# Nanobody design against PTS galactitol transporter subunit IIB

The target was subunit IIB of a PTS galactitol transporter from Bacillaceae, and the binder was a nanobody (VHH). All structures and binding effects described here were computed, and none were measured.

Target sequence: MNKIIVACGTGVATSTSVIEQIREYLESNGYQAEFYQCRTSEIASQIQSVNPDVIVSTAEVNLDTDIPVLRGVPFLTGLGVEEVNEEIKSYLQRG

Starting nanobody: DVQLVESGGGLVQAGGSLGLSCAASGTLSGFVGMGWYRQAPGKQREMVATSFILGFAIYADSAKGRFTISRDNAKNTVYLQMNSLKPEDTAVYYCNYIRLGGGEGEYDYWGQGTQVTVSS

Here is the predicted structure of the unmutated complex.
């Protein structure tokens, strides 16, 4: 099962918005994922418990990790959304 | 440096309706979204509804079908229409404003809260 951490610098509303946008894109393209939302300060601990395939963060993240960390700001502005969604998909397995 | 002015809270009987509003002023560039959270005694603050600049809104499960969020962009004002109110909706309701700053990431701002009390 594909696993995605979505992290934001503010309350739960922004990470929920980002998750809904990614879910819609992935499902329309034949992918499924489990989503885990957190604050950006919690990412390091969430990596250990979740072991995600990709991390999407709306705020800057300074972590030493091999897991891909992608910028989530496009989901807040509406600019560059397709490019980020395609990059997310590139780290995932279909079905 | 975003100021939020809330209004509309009060006491209402179960089954009734109440409208909240919140006007934003100050540094409003980089707007992402506005919405409402609530906190009942002894509980954690929870999101109720948020309206995003992208033209959609997110609602908590407890609010779906009963609450409607809307915005007047010219007045930088968000509204929450609450219908079919229940005693469990009793809480302090907080206005939330989300913007992108000049640096990385987003920032949120909070109003002082307005009490909503639903009597049975």

The target's site comprised C8, the G9–G11 loop, a helix spanning V12–Q21, the T58–E60 loop and a stretch from V73 to G78. Edits name binder residues, numbered sequentially along the chain. Each variant was built on and compared with the reference, the best design up to that point.

## L54Q/I98H

Under L54Q/I98H, predicted affinity for the target went down. In CDR2, L54 had packed against target L76 and G78; glutamine kept G78 and hydrogen-bonded to the F75 backbone. In CDR3, residue 98 swapped packing on target T14 for packing and hydrogen bonding with T10. Binder I53 gained contact with target T77, but binder D108 lost its bond to the target G11 backbone. The new polar contacts apparently did not repay these losses.

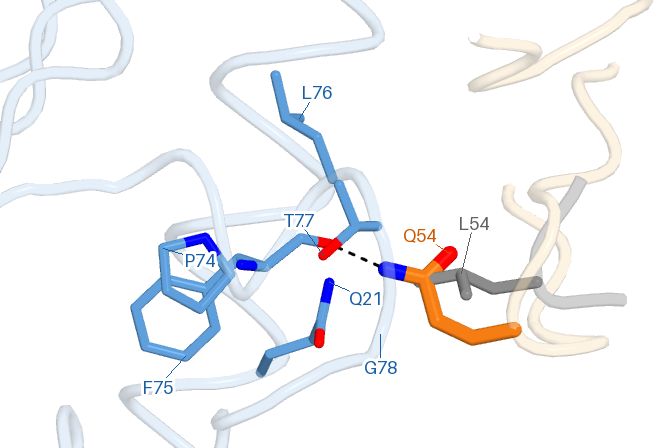
L54Q near target F75, L76 and G78, with the old side chain gray, the new one orange and target residues blue. Dashes in these pictures mark polar contacts in a single prediction; the text follows the consensus of the predictions, so the two can differ.

## L100I/G105A

Against the reference, the L100I/G105A variant lost heavily on predicted affinity. In CDR3, L100 had grazed target V73, L76 and T77, and G105 had grazed T58 and A59. No reliable pose emerged, leaving the cause uncertain.

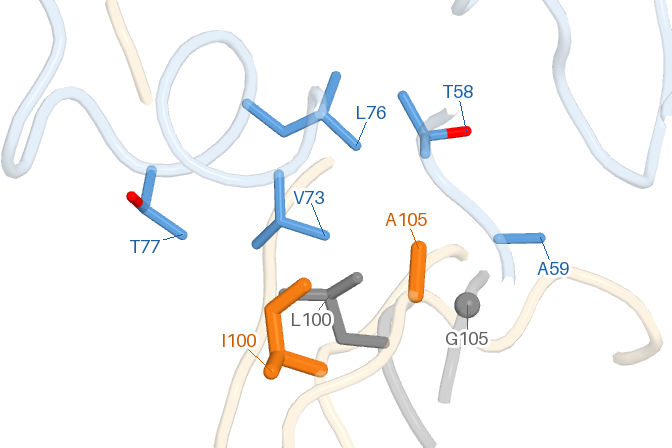
L100I/G105A near target T58, A59, V73, L76 and T77.

## E106H/D108L

Predicted affinity following E106H/D108L turned out far lower, and the complex could not be modelled confidently. In CDR3, E106 had hydrogen-bonded to target T10, T14, T58 and the G9 backbone, and D108 to the G11 backbone. Carboxylates suit such hydroxyls and backbone amides, so removing both plausibly cost the binder its anchor.

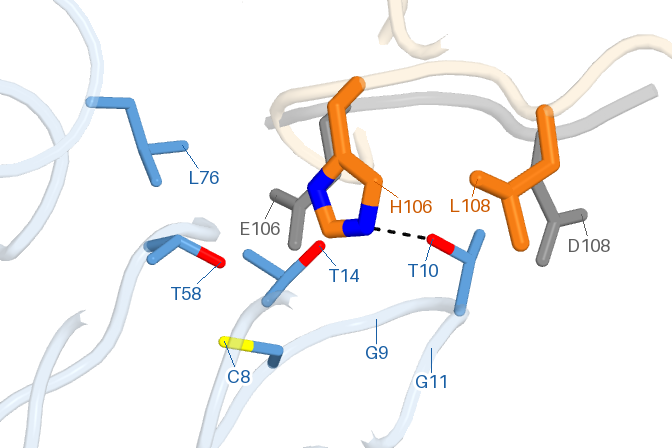
E106H/D108L near target G9, T10, G11, T14 and T58.

## I53R/E106D

Benchmarked against the reference, I53R/E106D ranked higher for predicted binding. In CDR2, I53 had only brushed target L76, whereas arginine hydrogen-bonded to the T77 backbone. The shorter D106 gave up target T14, kept the other bonds, and added packing on G9 and a bond to the T10 backbone. Either edit could explain the gain, and both entered the reference.

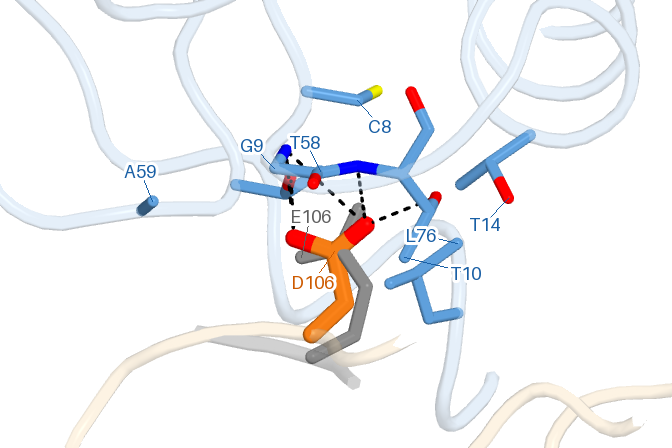
E106D near target G9, T10, T14 and T58.

## L100I/E104R

Under L100I/E104R, predicted affinity fell. I100 packed on target L76, which leucine had only skimmed. In CDR3, R104 replaced an acid near target E60 but formed no salt bridge, making just glancing contact with A59 and E60. These contacts did not explain the decline.

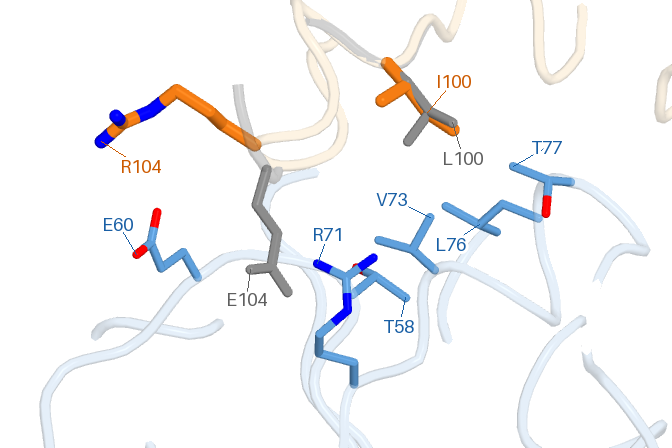
L100I/E104R near target E60, V73, L76 and T77.

## L54W/F56L

Against the reference, L54W/F56L lost on predicted affinity. Residue 54 traded packing on target T77 and G78 for L76. Nearby in CDR2, F56 had rested on target S17, which the smaller leucine hardly reached. Looser contact at either spot may have contributed.

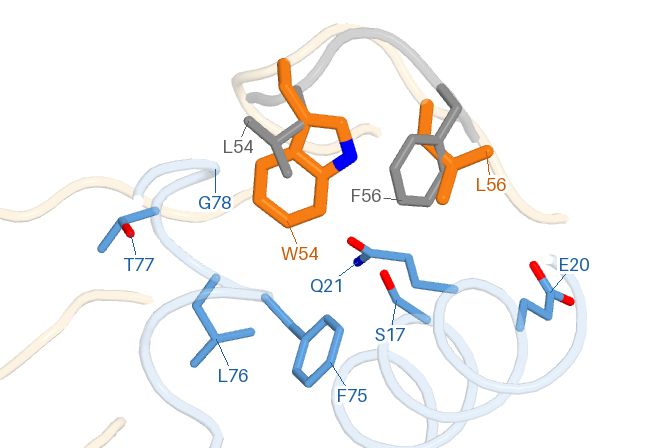
L54W/F56L near target S17, E20, L76, T77 and G78.

## F56R/E104D

Predicted affinity following F56R/E104D came out far lower, without a trustworthy pose. F56 had packed on target S17, while E104 had little contact with E60. A long, charged arginine may have fitted poorly against the helix, though this pair alone could not show that.

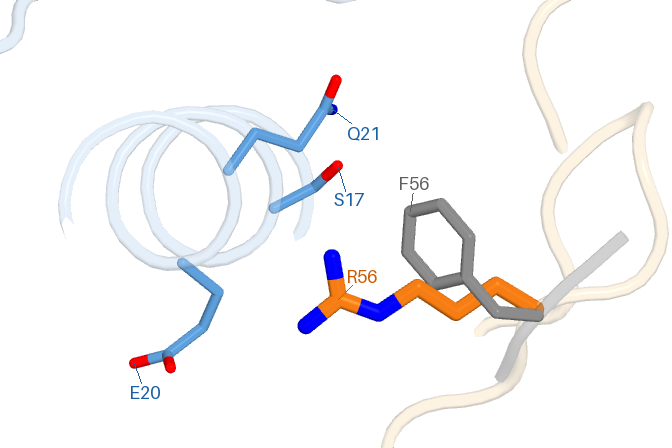
F56R, with the variant laid onto the earlier design's pose, near target S17, E20 and Q21.

## G105Y/D106G

Benchmarked against the reference, G105Y/D106G ranked far lower for predicted binding. Y105 gained packing on target A59 and E60, but glycine at 106 lost the hydrogen bonds to G9, T10 and T58. Added bulk seemed a poor substitute for that polar network.

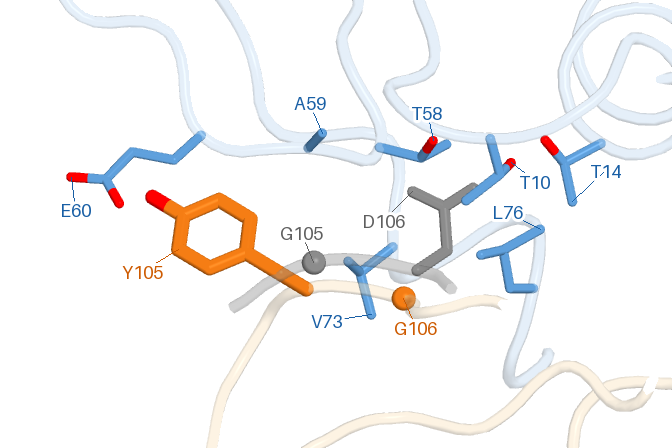
G105Y/D106G near target T10, T58, A59 and E60.

## I98V/D108N

Under I98V/D108N, predicted affinity dropped sharply, and no dependable pose was found. I98 had lightly touched target T10 and T14, while D108 had packed on T10 and bonded to the G11 backbone. Asparagine keeps aspartate's size without its charge, suggesting that the charge mattered, although the smaller valine could also have been responsible.

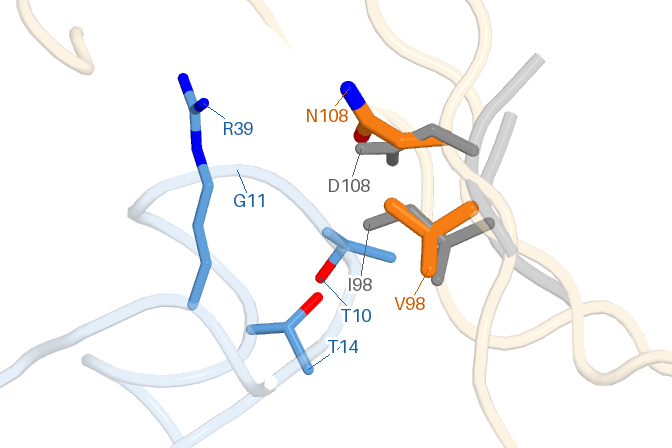
I98V/D108N near target T10, G11 and T14.

## F56Q/E104D

Against the reference, F56Q/E104D won on predicted affinity. Glutamine kept the packing on target S17 and added a hydrogen bond to it, while D104 made no lasting contact. Binder I58 shifted from target A13 to S17. This variant differed from F56R/E104D only at 56, so the predictions preferred glutamine to arginine there, perhaps because a neutral amide suits the serine hydroxyl. Both edits were carried forward.

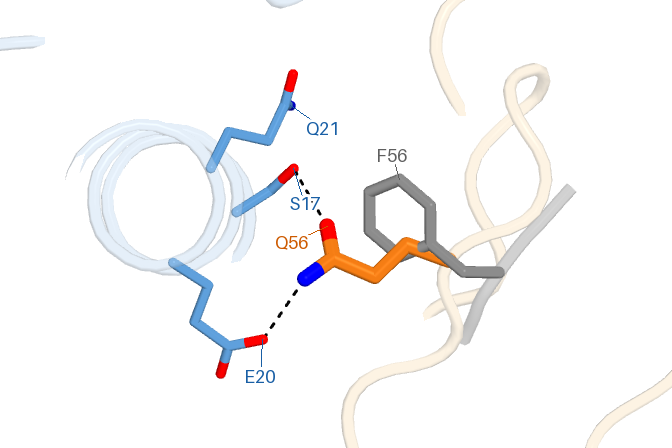
F56Q near target S17, E20 and Q21.

## I58R/I98F

Predicted affinity following I58R/I98F turned out much lower, with no reliable pose. In CDR2, I58 had packed on target T16 and S17, and I98 had lain loosely by T10 and T14. Both replacements were larger and may have crowded the helix.

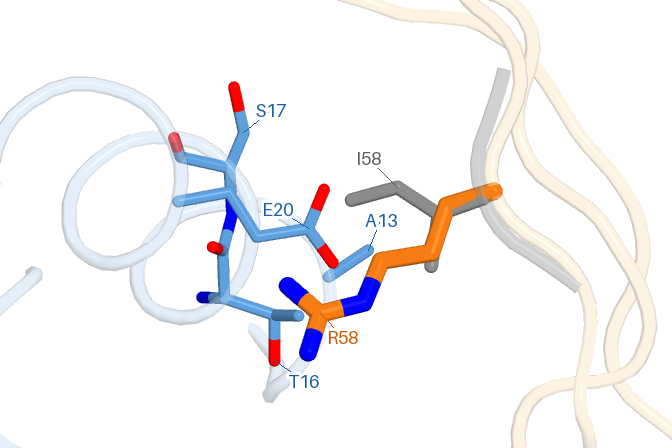
I58R, with the variant laid onto the earlier design's pose, near target A13, T16, S17 and E20.

## G33A/A57L

Benchmarked against the reference, G33A/A57L ranked about equally for predicted binding. Neither position, in CDR1 and CDR2 respectively, had sustained contact with the target before or after, consistent with the neutral result. The edits were not kept.

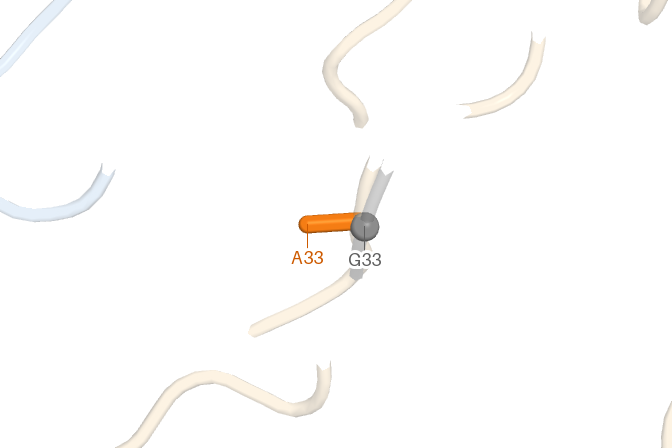
G33A, with no target residue close enough to be drawn.

## L54Q/D108Y

Under L54Q/D108Y, predicted affinity went down steeply. Q54 exchanged packing on target T77 and G78 for a bond to the F75 backbone. Y108 left target T10, packed on G11 and T14, and hydrogen-bonded to A13 and T14. Binder I98 and D106 also gained contact with T14, but D106 lost its bonds to T10 and its packing on G9. The tyrosine may have disturbed this neighboring anchor.

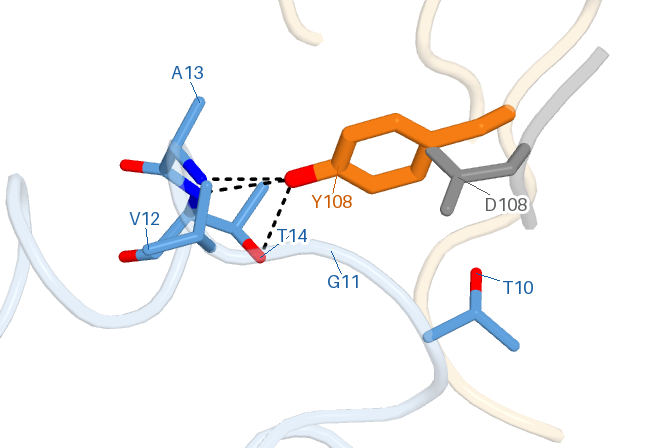
D108Y near target T10, G11, A13 and T14.

## F52S/D106L

Against the reference, F52S/D106L lost by a wide margin on predicted affinity and gave no confident structure. In CDR2, F52 had covered target A13, T14 and S17. Serine removed that aromatic surface, and leucine could not supply the side-chain hydrogen bonds of D106. Either loss might have sufficed.

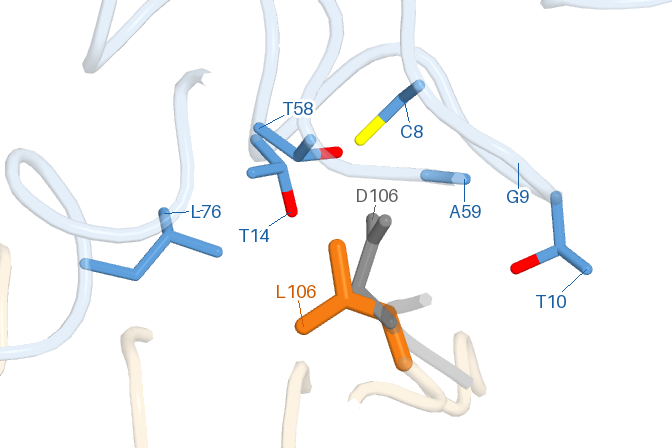
D106L near target G9, T10, T58 and L76.

## D104E/D106E

Predicted affinity following D104E/D106E was lower. Residue 104 stayed clear of the target. E106 still bonded to target G9, T10 and T58, but lost the T10 backbone bond and the packing on G9 and L76. With charge unchanged, this suggested that the shorter acid fitted the loop better.

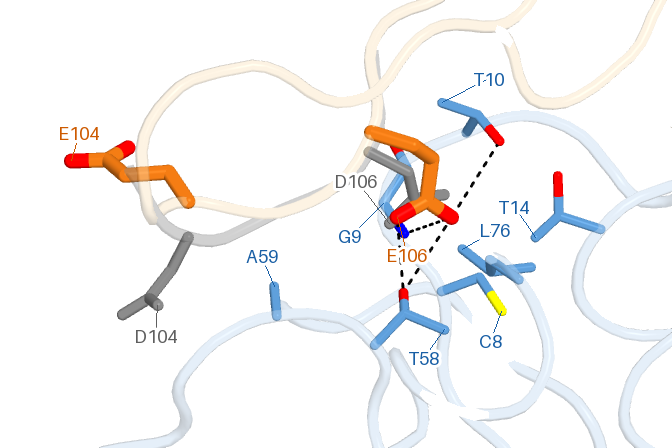
D104E/D106E near target G9, T10, T58 and L76.

## I98L/D108E

Benchmarked against the reference, I98L/D108E ranked far lower for predicted binding. Residue 98 remained in light contact with target T10 and T14. E108 packed on T10 but missed the G11 backbone, and binder D106 lost its G9 packing and T10 backbone bond. The longer acid may have unsettled D106, so charge alone appeared insufficient.

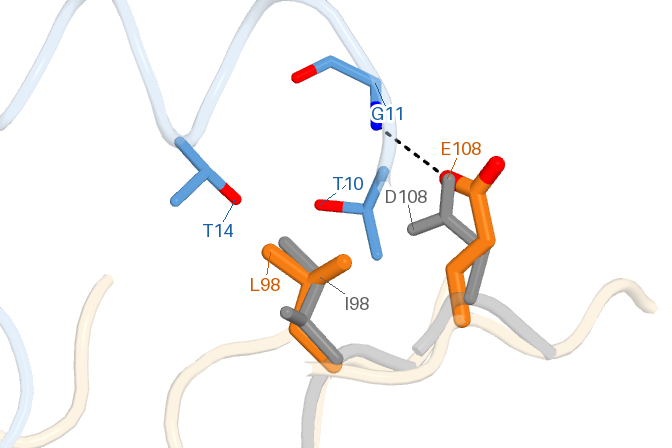
I98L/D108E near target T10, G11 and T14.

## R99H/G101I

Under R99H/G101I, predicted affinity went up. Neither CDR3 position held contact with the target before or after. Binder L100, between them, now packed on target L76, while D108 lost its G11 backbone bond. The effect was probably indirect, perhaps through the shape of the loop. This variant became the reference.

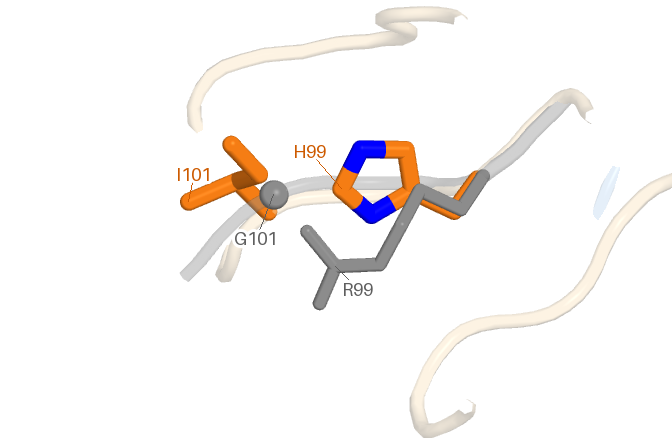
R99H/G101I, with no target residue close enough to be drawn.

## Final design

The best design carried I53R/F56Q/R99H/G101I/E104D/E106D. Its predicted binding was far better than that of the starting nanobody, and its interface was modelled confidently.

Final nanobody: DVQLVESGGGLVQAGGSLGLSCAASGTLSGFVGMGWYRQAPGKQREMVATSFRLGQAIYADSAKGRFTISRDNAKNTVYLQMNSLKPEDTAVYYCNYIHLIGGDGDYDYWGQGTQVTVSS

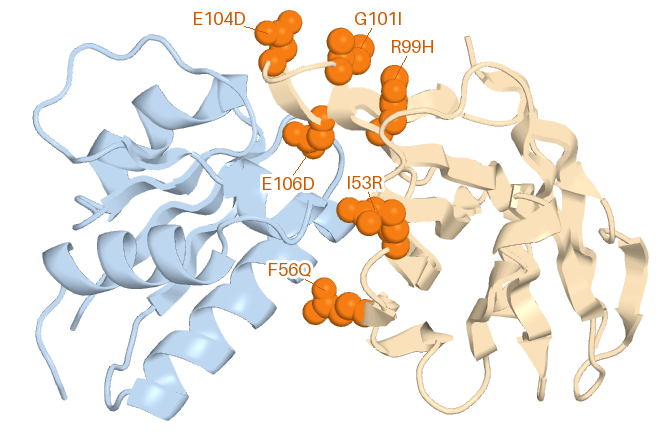
The whole final complex, with the target pale blue, the binder pale orange and side chains that differ from the start as orange spheres.

## What the predictions favored

The predictions favored a short acid at binder 106, hydrogen-bonded to target G9, T10 and T58, and an aspartate at 108 against T10. Every variant that replaced D108 fared far worse, although its bond to G11 proved dispensable.

Along the target helix, the favored binder residues were an aromatic F52 over A13, T14 and S17, a compact hydrophobic I58 on T16 and S17, and a polar Q56, which finally bonded to both S17 and E20. Framework M47 and CDR2 T50 packed on target V12 and A13. Across target V73–T77, binder V32, L54 and L100 supplied nonpolar packing, and R53 donated a hydrogen bond to the backbone. Binder D104 ultimately made a backbone-to-backbone bond with target E60, despite their like charges.

The predictions argued against removing the acid at 106, lengthening or neutralizing 108, and placing arginine at 56. Variants that altered L54, I98, L100 or G105 also always fell behind, as did those that shrank F52 or put arginine at 58 or 104. Because edits came in pairs, most of these single-position preferences remained inferences.